# Reshaping a minibinder for corrinoid adenosyltransferase

The target is corrinoid adenosyltransferase: MKIYTRAGDAGQTSLFGGRRVGKDDPRVEAYGAVDELNAVLGLAVAQLGGEEPTELLLRLQEDLFRLGADLATPGDAGRAGESRVRVSDDLVEALERAIDRYDAELPPLRQFILPGGTVAGATLHVARTVARRAERCTVALAAREQVNPAALRYLNRLSDLLFVLARWVNHRAGVAEVPWGSPPWRGPDGGGAASARGGKGAGEAGAGEASAS

The starting binder is: MISLEEFKKGLEKLKDNFPDLAYMRKDEELLKELIEEFNKRGFPEEKYKDEEKLLSEILEAIFDYSKKENS

The two are predicted to dock like this:
């Protein structure tokens, strides 16, 4: 048996409840963005190699499966017997508790930072931006159809959590945030020993032998 | 010219695009410095009702602040 059916080759797909729509339908866009977000979290999990916050990310992936099903289920489907998994505010509150937990370990942030850091940290920044796009898609859907309001709150709060987790992963790895407007990166040979580059004044950028900038 | 409350409201509206601001708005000493940068820009108070322009000017003040700190 083949894994493909060709039913989608003309640019259409099915919603939960069986209604067929174009693949550019706002509901398809919304849950498609959630599917992408879930895949990005899976990439971050692979990059963490079992380290914290792997367990949290796996729970988020399970919750995103529910959110995807929620968004894929039209509010006007009308069938009382159909399985409809609606995200509740309990999940939003769980995100808030996670934010507070991880944020408590982070230093203050006084400037805009460039998103990046470790591979997992950078991936969590990507996940953050995908969550924001999923929220925008869901807002666009809500302008036309009934949408679970908790789904919007969840996506909004999730982007906040992913920013915190990206910072936290980098912080635990000892990778400093790069502020916007910092001096240009000079490469590994731009600095000598760490002590030679340790915040010294003018001219030090080219002086150190083993220092990094 | 701009009040602390008005500035904080502006930061709330900007934080969707700049998650860093969730941290900055909690730092009262930083907010004082950012408001000083905003006021130096001379954006007329009668134009504060134009939300798009006000938010743009708040953002520019934050960039000016960061540029000075990293010069």
């Amino acid at each position: 048996m083949k894994i493909y059916t060709r039913a989608g080759d003309a640019g259409q797909t099915s919603l939960f409840g069986g209604r067929r729509v174009g693949k550019d339908d706002p509901r398809v866009e919304a849950y498609g963005a959630v599917d992408e977000l879930n895949a990005v979290l899976g990439l971050a999990v692979a990059q963490l190699g079992g380290e914290e916050p792997t367990e949290l990310l796996l729970r988020l992936q399970e919750d995103l499966f529910r959110l995807g099903a929620d968004l894929a289920t039209p509010g006007d489907a009308g069938r009382a017997g159909e399985s409809r998994v609606r995200v509740s505010d309990d999940l939003v509150e769980a995100l808030e508790r996670a934010i507070d937990r991880y944020d408590a370990e982070l230093p203050p942030l006084r400037q805009f930072i460039l998103p990046g850091g470790t591979v997992a940290g950078a991936t969590l920044h990507v996940a953050r931006t995908v969550a924001r796009r999923a929220e925008r898609c869901t807002v666009a859907l809500a302008a036309r159809e009934q949408v679970n309001p908790a789904a919007l709150r969840y996506l909004n709060r999730l982007s906040d959590l992913l920013f915190v987790l990206a910072r936290w992963v980098n912080h635990r790895a000892g990778v400093a945030e790069v502020p916007w407007g910092s001096p240009p990166w000079r490469g590994p040979d731009g600095g000598g020993a760490a002590s030679a580059r340790g915040g010294k004044g003018a001219g030090e950028a080219g002086a150190g032998e083993a220092s990094a900038s | 010219m701009i009040s602390l409350e008005e500035f904080k409201k502006g930061l709330e509206k900007l934080k969707d695009n700049f998650p860093d601001l969730a941290y900055m708005r909690k730092d009262e000493e930083l907010l004082k410095e950012l408001i000083e940068e905003f006021n130096k820009r001379g954006f007329p108070e009668e134009k504060y009702k134009d939300e798009e322009k006000l938010l743009s000017e708040i953002l520019e003040a934050i960039f000016d602040y960061s540029k000075k700190e990293n010069s």

Every structure and outcome here is a computer prediction, untested by experiment.

## Around the target's Phe112 and Arg132

The first round puts phenylalanine in place of the binder's Leu21 and leucine in place of its Lys67, which touch the target's Phe112 and Trp180 respectively. The variant ranks worse, so the starting design remains the parent, the best design so far. No reliable pose emerges, and neither replacement can be blamed alone.

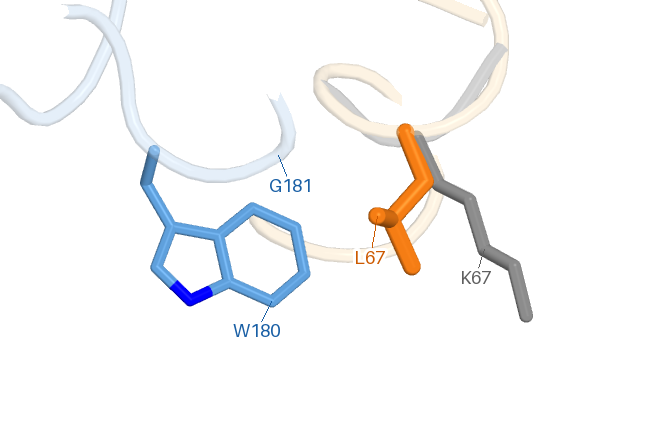
Leucine in place of Lys67, overlaid on the parent's pose near target Trp180 and Gly181, with the old side chain gray, the new orange and the target's residues blue. Only one of the repeated predictions is pictured each time, with dashes for its possible hydrogen bonds; a bond that most other predictions lack is treated as absent in the text.

Next comes tyrosine in place of Asp20, which lies against the target's Leu109 and Phe112 and hydrogen-bonds to its Ile113 backbone. By the model, this design is less likely to bind, and it is dropped. Its placement is uncertain, but a bulky ring may be a poor substitute for a carboxylate accepting a backbone hydrogen bond.

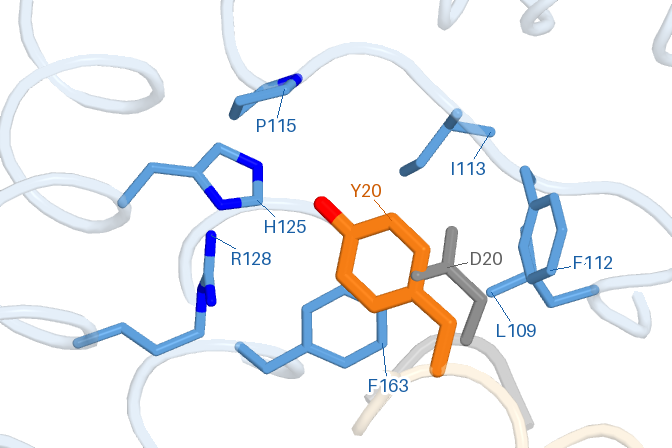
Tyrosine in place of Asp20, among target residues including Leu109, Phe112 and Ile113.

Round three pairs leucine in place of Asp20 with glutamate in place of Pro19, which rests on the target's Arg128 and Phe163. The pair ranks worse and is set aside. With no dependable pose, both the loss of the hydrogen-bonding acid and the loss of proline's rigidity remain possible causes.

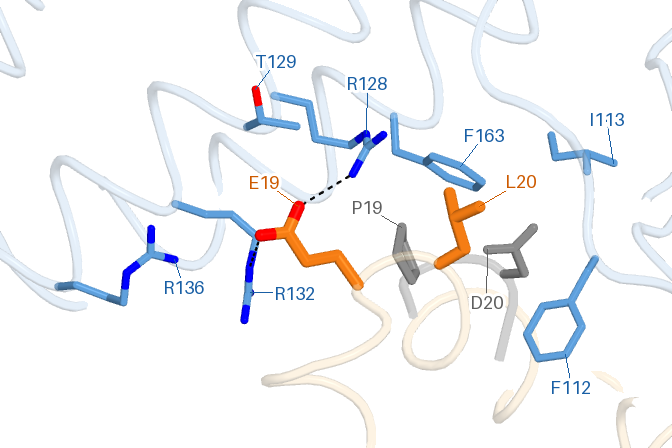
Leucine in place of Asp20 and glutamate in place of Pro19, near target Ile113, Arg128 and Phe163.

Round four tries aspartate in place of Asn17, which only grazes the target's Arg132. The design ranks better and becomes the parent. Asp17 forms a salt bridge with that arginine, and another appears between the binder's Lys15 and the target's Asp160. Adding a complementary charge with little change in shape probably explains the gain.

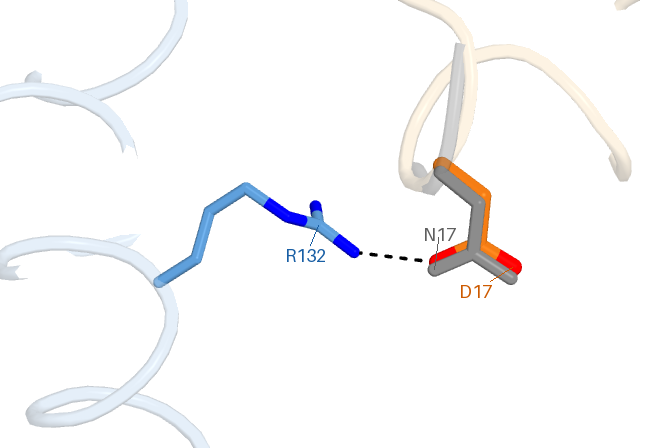
Aspartate in place of Asn17, beside target Arg132.

Glutamine in place of Asp16 then arrives with aspartate in place of Lys67. In the parent, Asp16 hydrogen-bonds through its backbone to the target's Arg132, while Lys67 lies on the target's Trp180. The model finds the variant far less likely to bind, and the parent stays. No pose is trustworthy, though a short acid might cover a tryptophan less well than lysine's long chain does. Either replacement could be responsible.

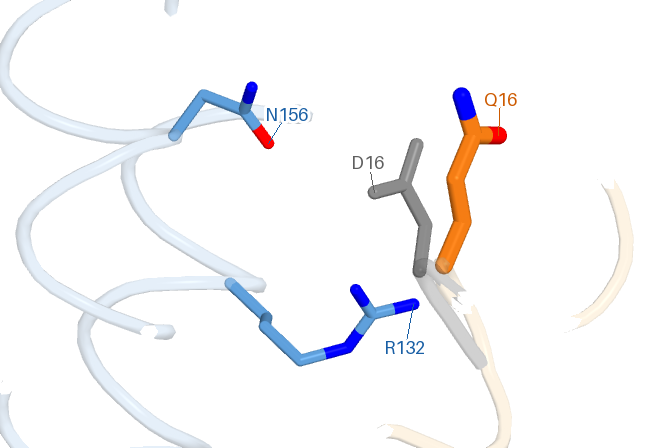
Glutamine in place of Asp16, overlaid on the parent's pose near target Arg132 and Asn156.

Round six puts tyrosine in place of Phe18 and phenylalanine in place of Met24. Both old residues touch the target's Phe112, and the methionine also reaches its Arg110 and Gln111. This combination ranks better, and both replacements carry forward. Those contacts persist and Phe24 adds the target's Leu109, although the binder's Tyr65 loses a hydrogen bond to the target's Arg110. The phenyl ring may cover this loop more fully, but its effect is not isolated.

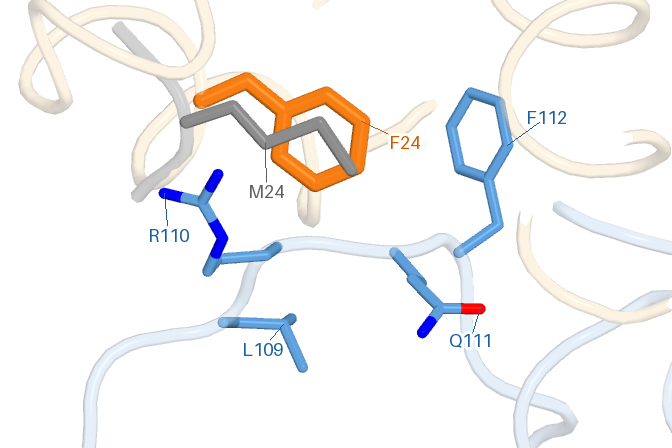
Phenylalanine in place of Met24, with target Leu109, Arg110, Gln111 and Phe112.

The next replacement is glycine in place of Asp16, whose backbone bonds to the target's Arg132. The ranking is about the same, and the parent is retained. Glycine makes the same bond, which needs no side chain. This tolerance hints, without proof, that binder position 67 mattered more in round five.

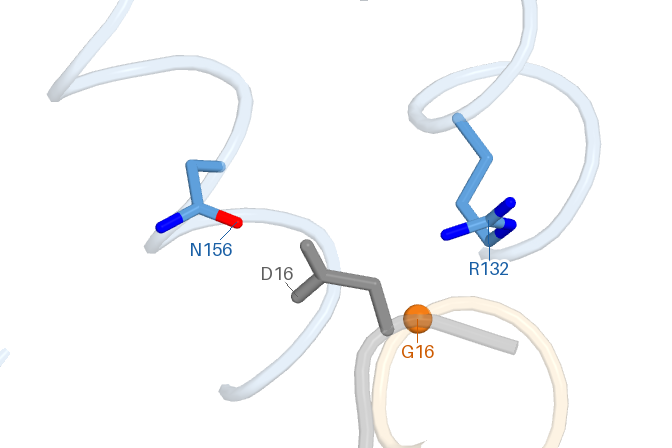
Glycine in place of Asp16, near target Arg132 and Asn156.

## Along the target's Arg110, Gln111 and Trp180

Round eight tests tryptophan in place of Asp27, a binder loop residue salt-bridged to the target's Arg110. It ranks far worse and is discarded. The model cannot place it with confidence, plausibly because a charge pair has given way to a large neutral ring.

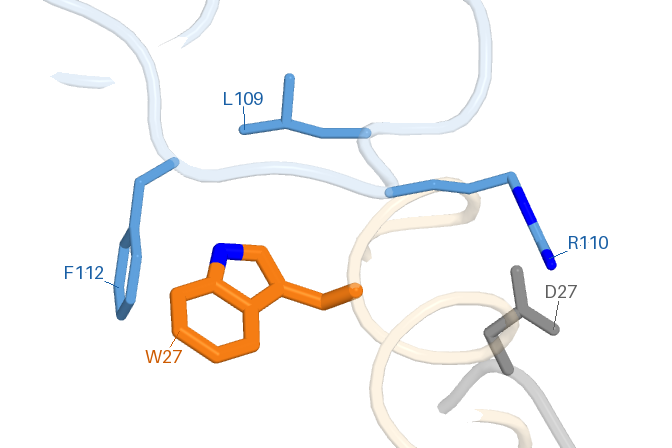
Tryptophan in place of Asp27, overlaid on the parent's pose near target Leu109, Arg110 and Phe112.

Round nine combines arginine in place of Lys26 with glutamate in place of Asn70. The lysine pairs with the target's Asp103, while the asparagine touches the target's Gly181 and hydrogen-bonds to its Gln111 and its Trp180 backbone. Binding is about as likely as before, by the model, and neither replacement is kept. Arginine preserves the salt bridge, and glutamate loses both hydrogen bonds while resting on the target's Gly181 and Ser182. Those bonds may therefore contribute little.

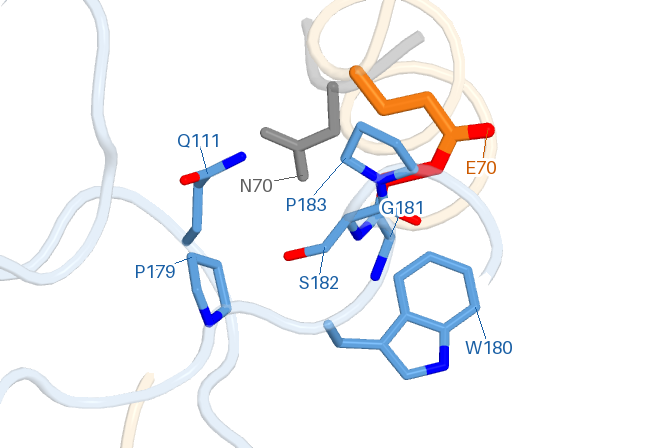
Glutamate in place of Asn70, near target Gln111, Trp180, Gly181 and Ser182.

Round ten brings glutamate in place of Asp20, the partner of the target's Ile113 backbone, and glutamine in place of Ser66, which touches the target's Trp180. The result ranks better and takes over as parent. Glu20 keeps the backbone bond and extends its packing to the target's Ile113 and Phe163. Gln66 nestles against the target's Gln111, Phe112 and Trp180, hydrogen-bonding to the first and to the backbones of the other two. Longer polar side chains seem to reach these loops better, though the credit cannot be divided.

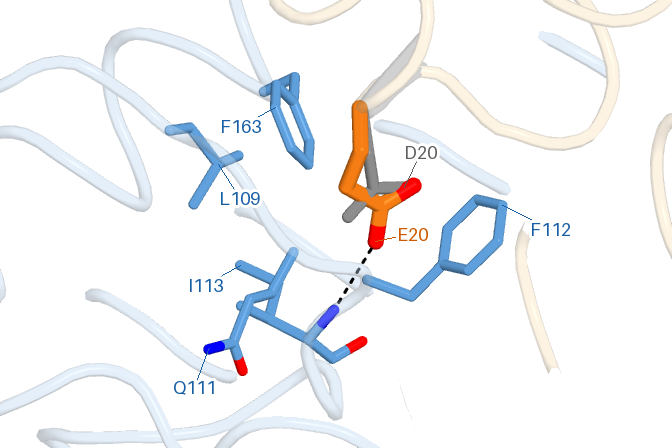
Glutamate in place of Asp20, with target Leu109, Phe112, Ile113 and Phe163.

## The target's surface from Asp103 to Phe112

Tyrosine in place of Leu21 alters a contact with the target's Phe112. The variant is far less likely to bind, by the model, so leucine stays. Tyrosine still touches the same ring, so the contacts do not explain the drop. Together with round one, it suggests that aromatic bulk fits poorly here.

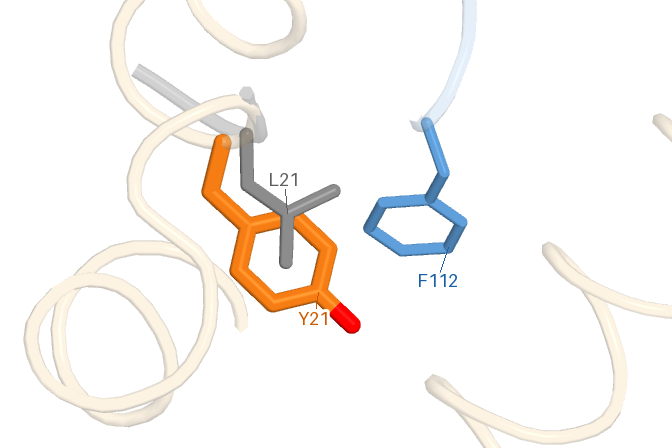
Tyrosine in place of Leu21, beside target Phe112.

Round twelve puts aspartate in place of Tyr23, which hydrogen-bonds to the target's Asp103 and Arg167 and leans on its Leu109 and Phe163. The design ranks better and is the new parent. Asp23 forms a salt bridge with the target's Arg167, touches its Pro108 and Leu109, and hydrogen-bonds to the latter's backbone. These gains apparently outweigh having the like charge of the target's Asp103 nearby.

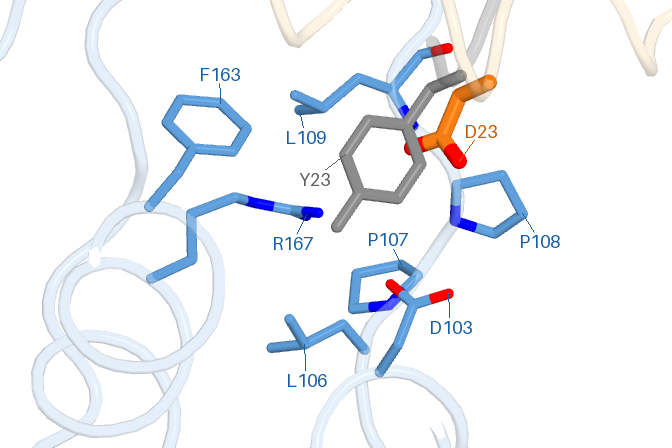
Aspartate in place of Tyr23, near target Asp103, Pro108, Leu109 and Arg167.

Then comes tryptophan in place of Phe63, which contacts both Phe112 and Trp180 on the target. It ranks worse and is not adopted. The larger ring retains only the Trp180 contact, suggesting that spanning both target residues matters more than size.

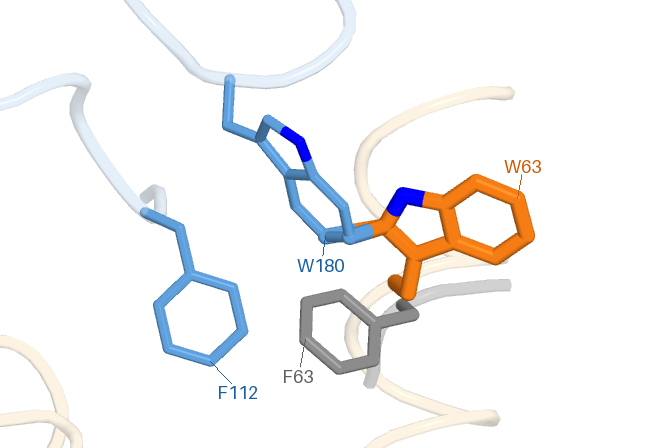
Tryptophan in place of Phe63, with target Phe112 and Trp180.

Round fourteen tries serine in place of Asp17, which pairs with the target's Arg132, and leucine in place of Tyr18, which touches the target's Phe112. The model rates binding far less likely, and the parent stands. There is no reliable pose to inspect. Serine cannot form the salt bridge gained in round four, and losing the neighboring ring may also hurt.

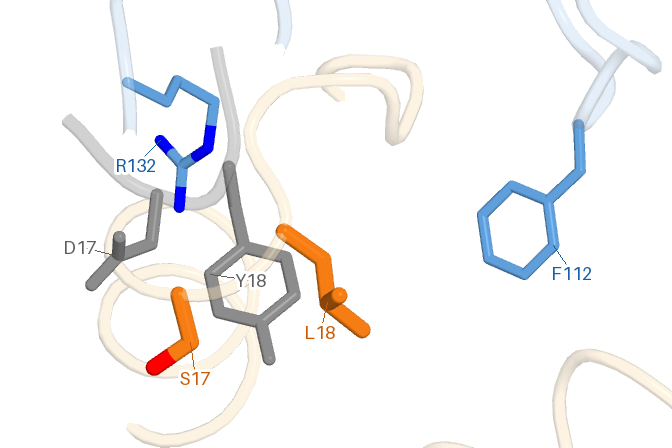
Serine in place of Asp17 and leucine in place of Tyr18, with target Arg132 and Phe112.

Round fifteen tests tryptophan in place of Phe24, which covers the target's Leu109 through Phe112. It ranks far worse, so phenylalanine stays. Tryptophan trades packing against the target's Leu109 for a hydrogen bond to that residue's backbone, and keeps the other contacts. That hardly explains so large a fall, but the double ring may be too big for the site.

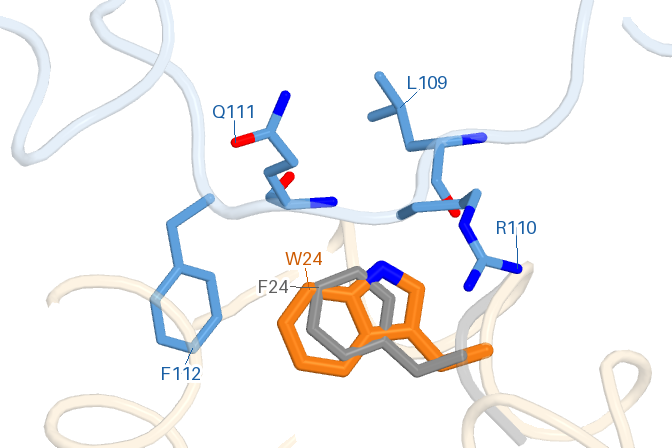
Tryptophan in place of Phe24, with target Leu109, Arg110, Gln111 and Phe112.

## The whole interface

The best design is the parent from round twelve, carrying Asp17, Tyr18, Glu20, Asp23, Phe24 and Gln66. It ranks far better than the start, and its interface is predicted with confidence.

Its sequence is: MISLEEFKKGLEKLKDDYPELADFRKDEELLKELIEEFNKRGFPEEKYKDEEKLLSEILEAIFDYQKKENS

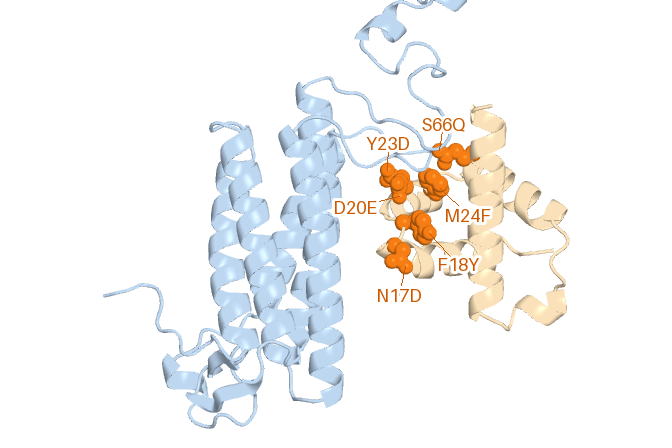
The final complex, with the target pale blue, the binder pale orange and the side chains that differ from the start as orange spheres.

The predictions favor a binder that surrounds the target's Phe112 with closely fitted, largely nonpolar side chains, here Tyr18, Leu21, Phe24, Leu59, Ile62 and Phe63. Around this core they favor acids at binder positions 17, 23 and 27, facing the target's Arg132, Arg167 and Arg110 respectively. They also favor, as a pair, the binder's Glu20 and Gln66, polar residues long enough to pack against the target's loops while bonding to their backbone.

Binder positions 16, 26 and 70 appear more forgiving. What the predictions disfavor is removing the acids at binder positions 17, 20 and 27, or adding bulk to the core, whether an aromatic ring at 21 or tryptophan at 24 or 63. Keeping the binder's Lys67 also seems prudent, although it is never replaced on its own.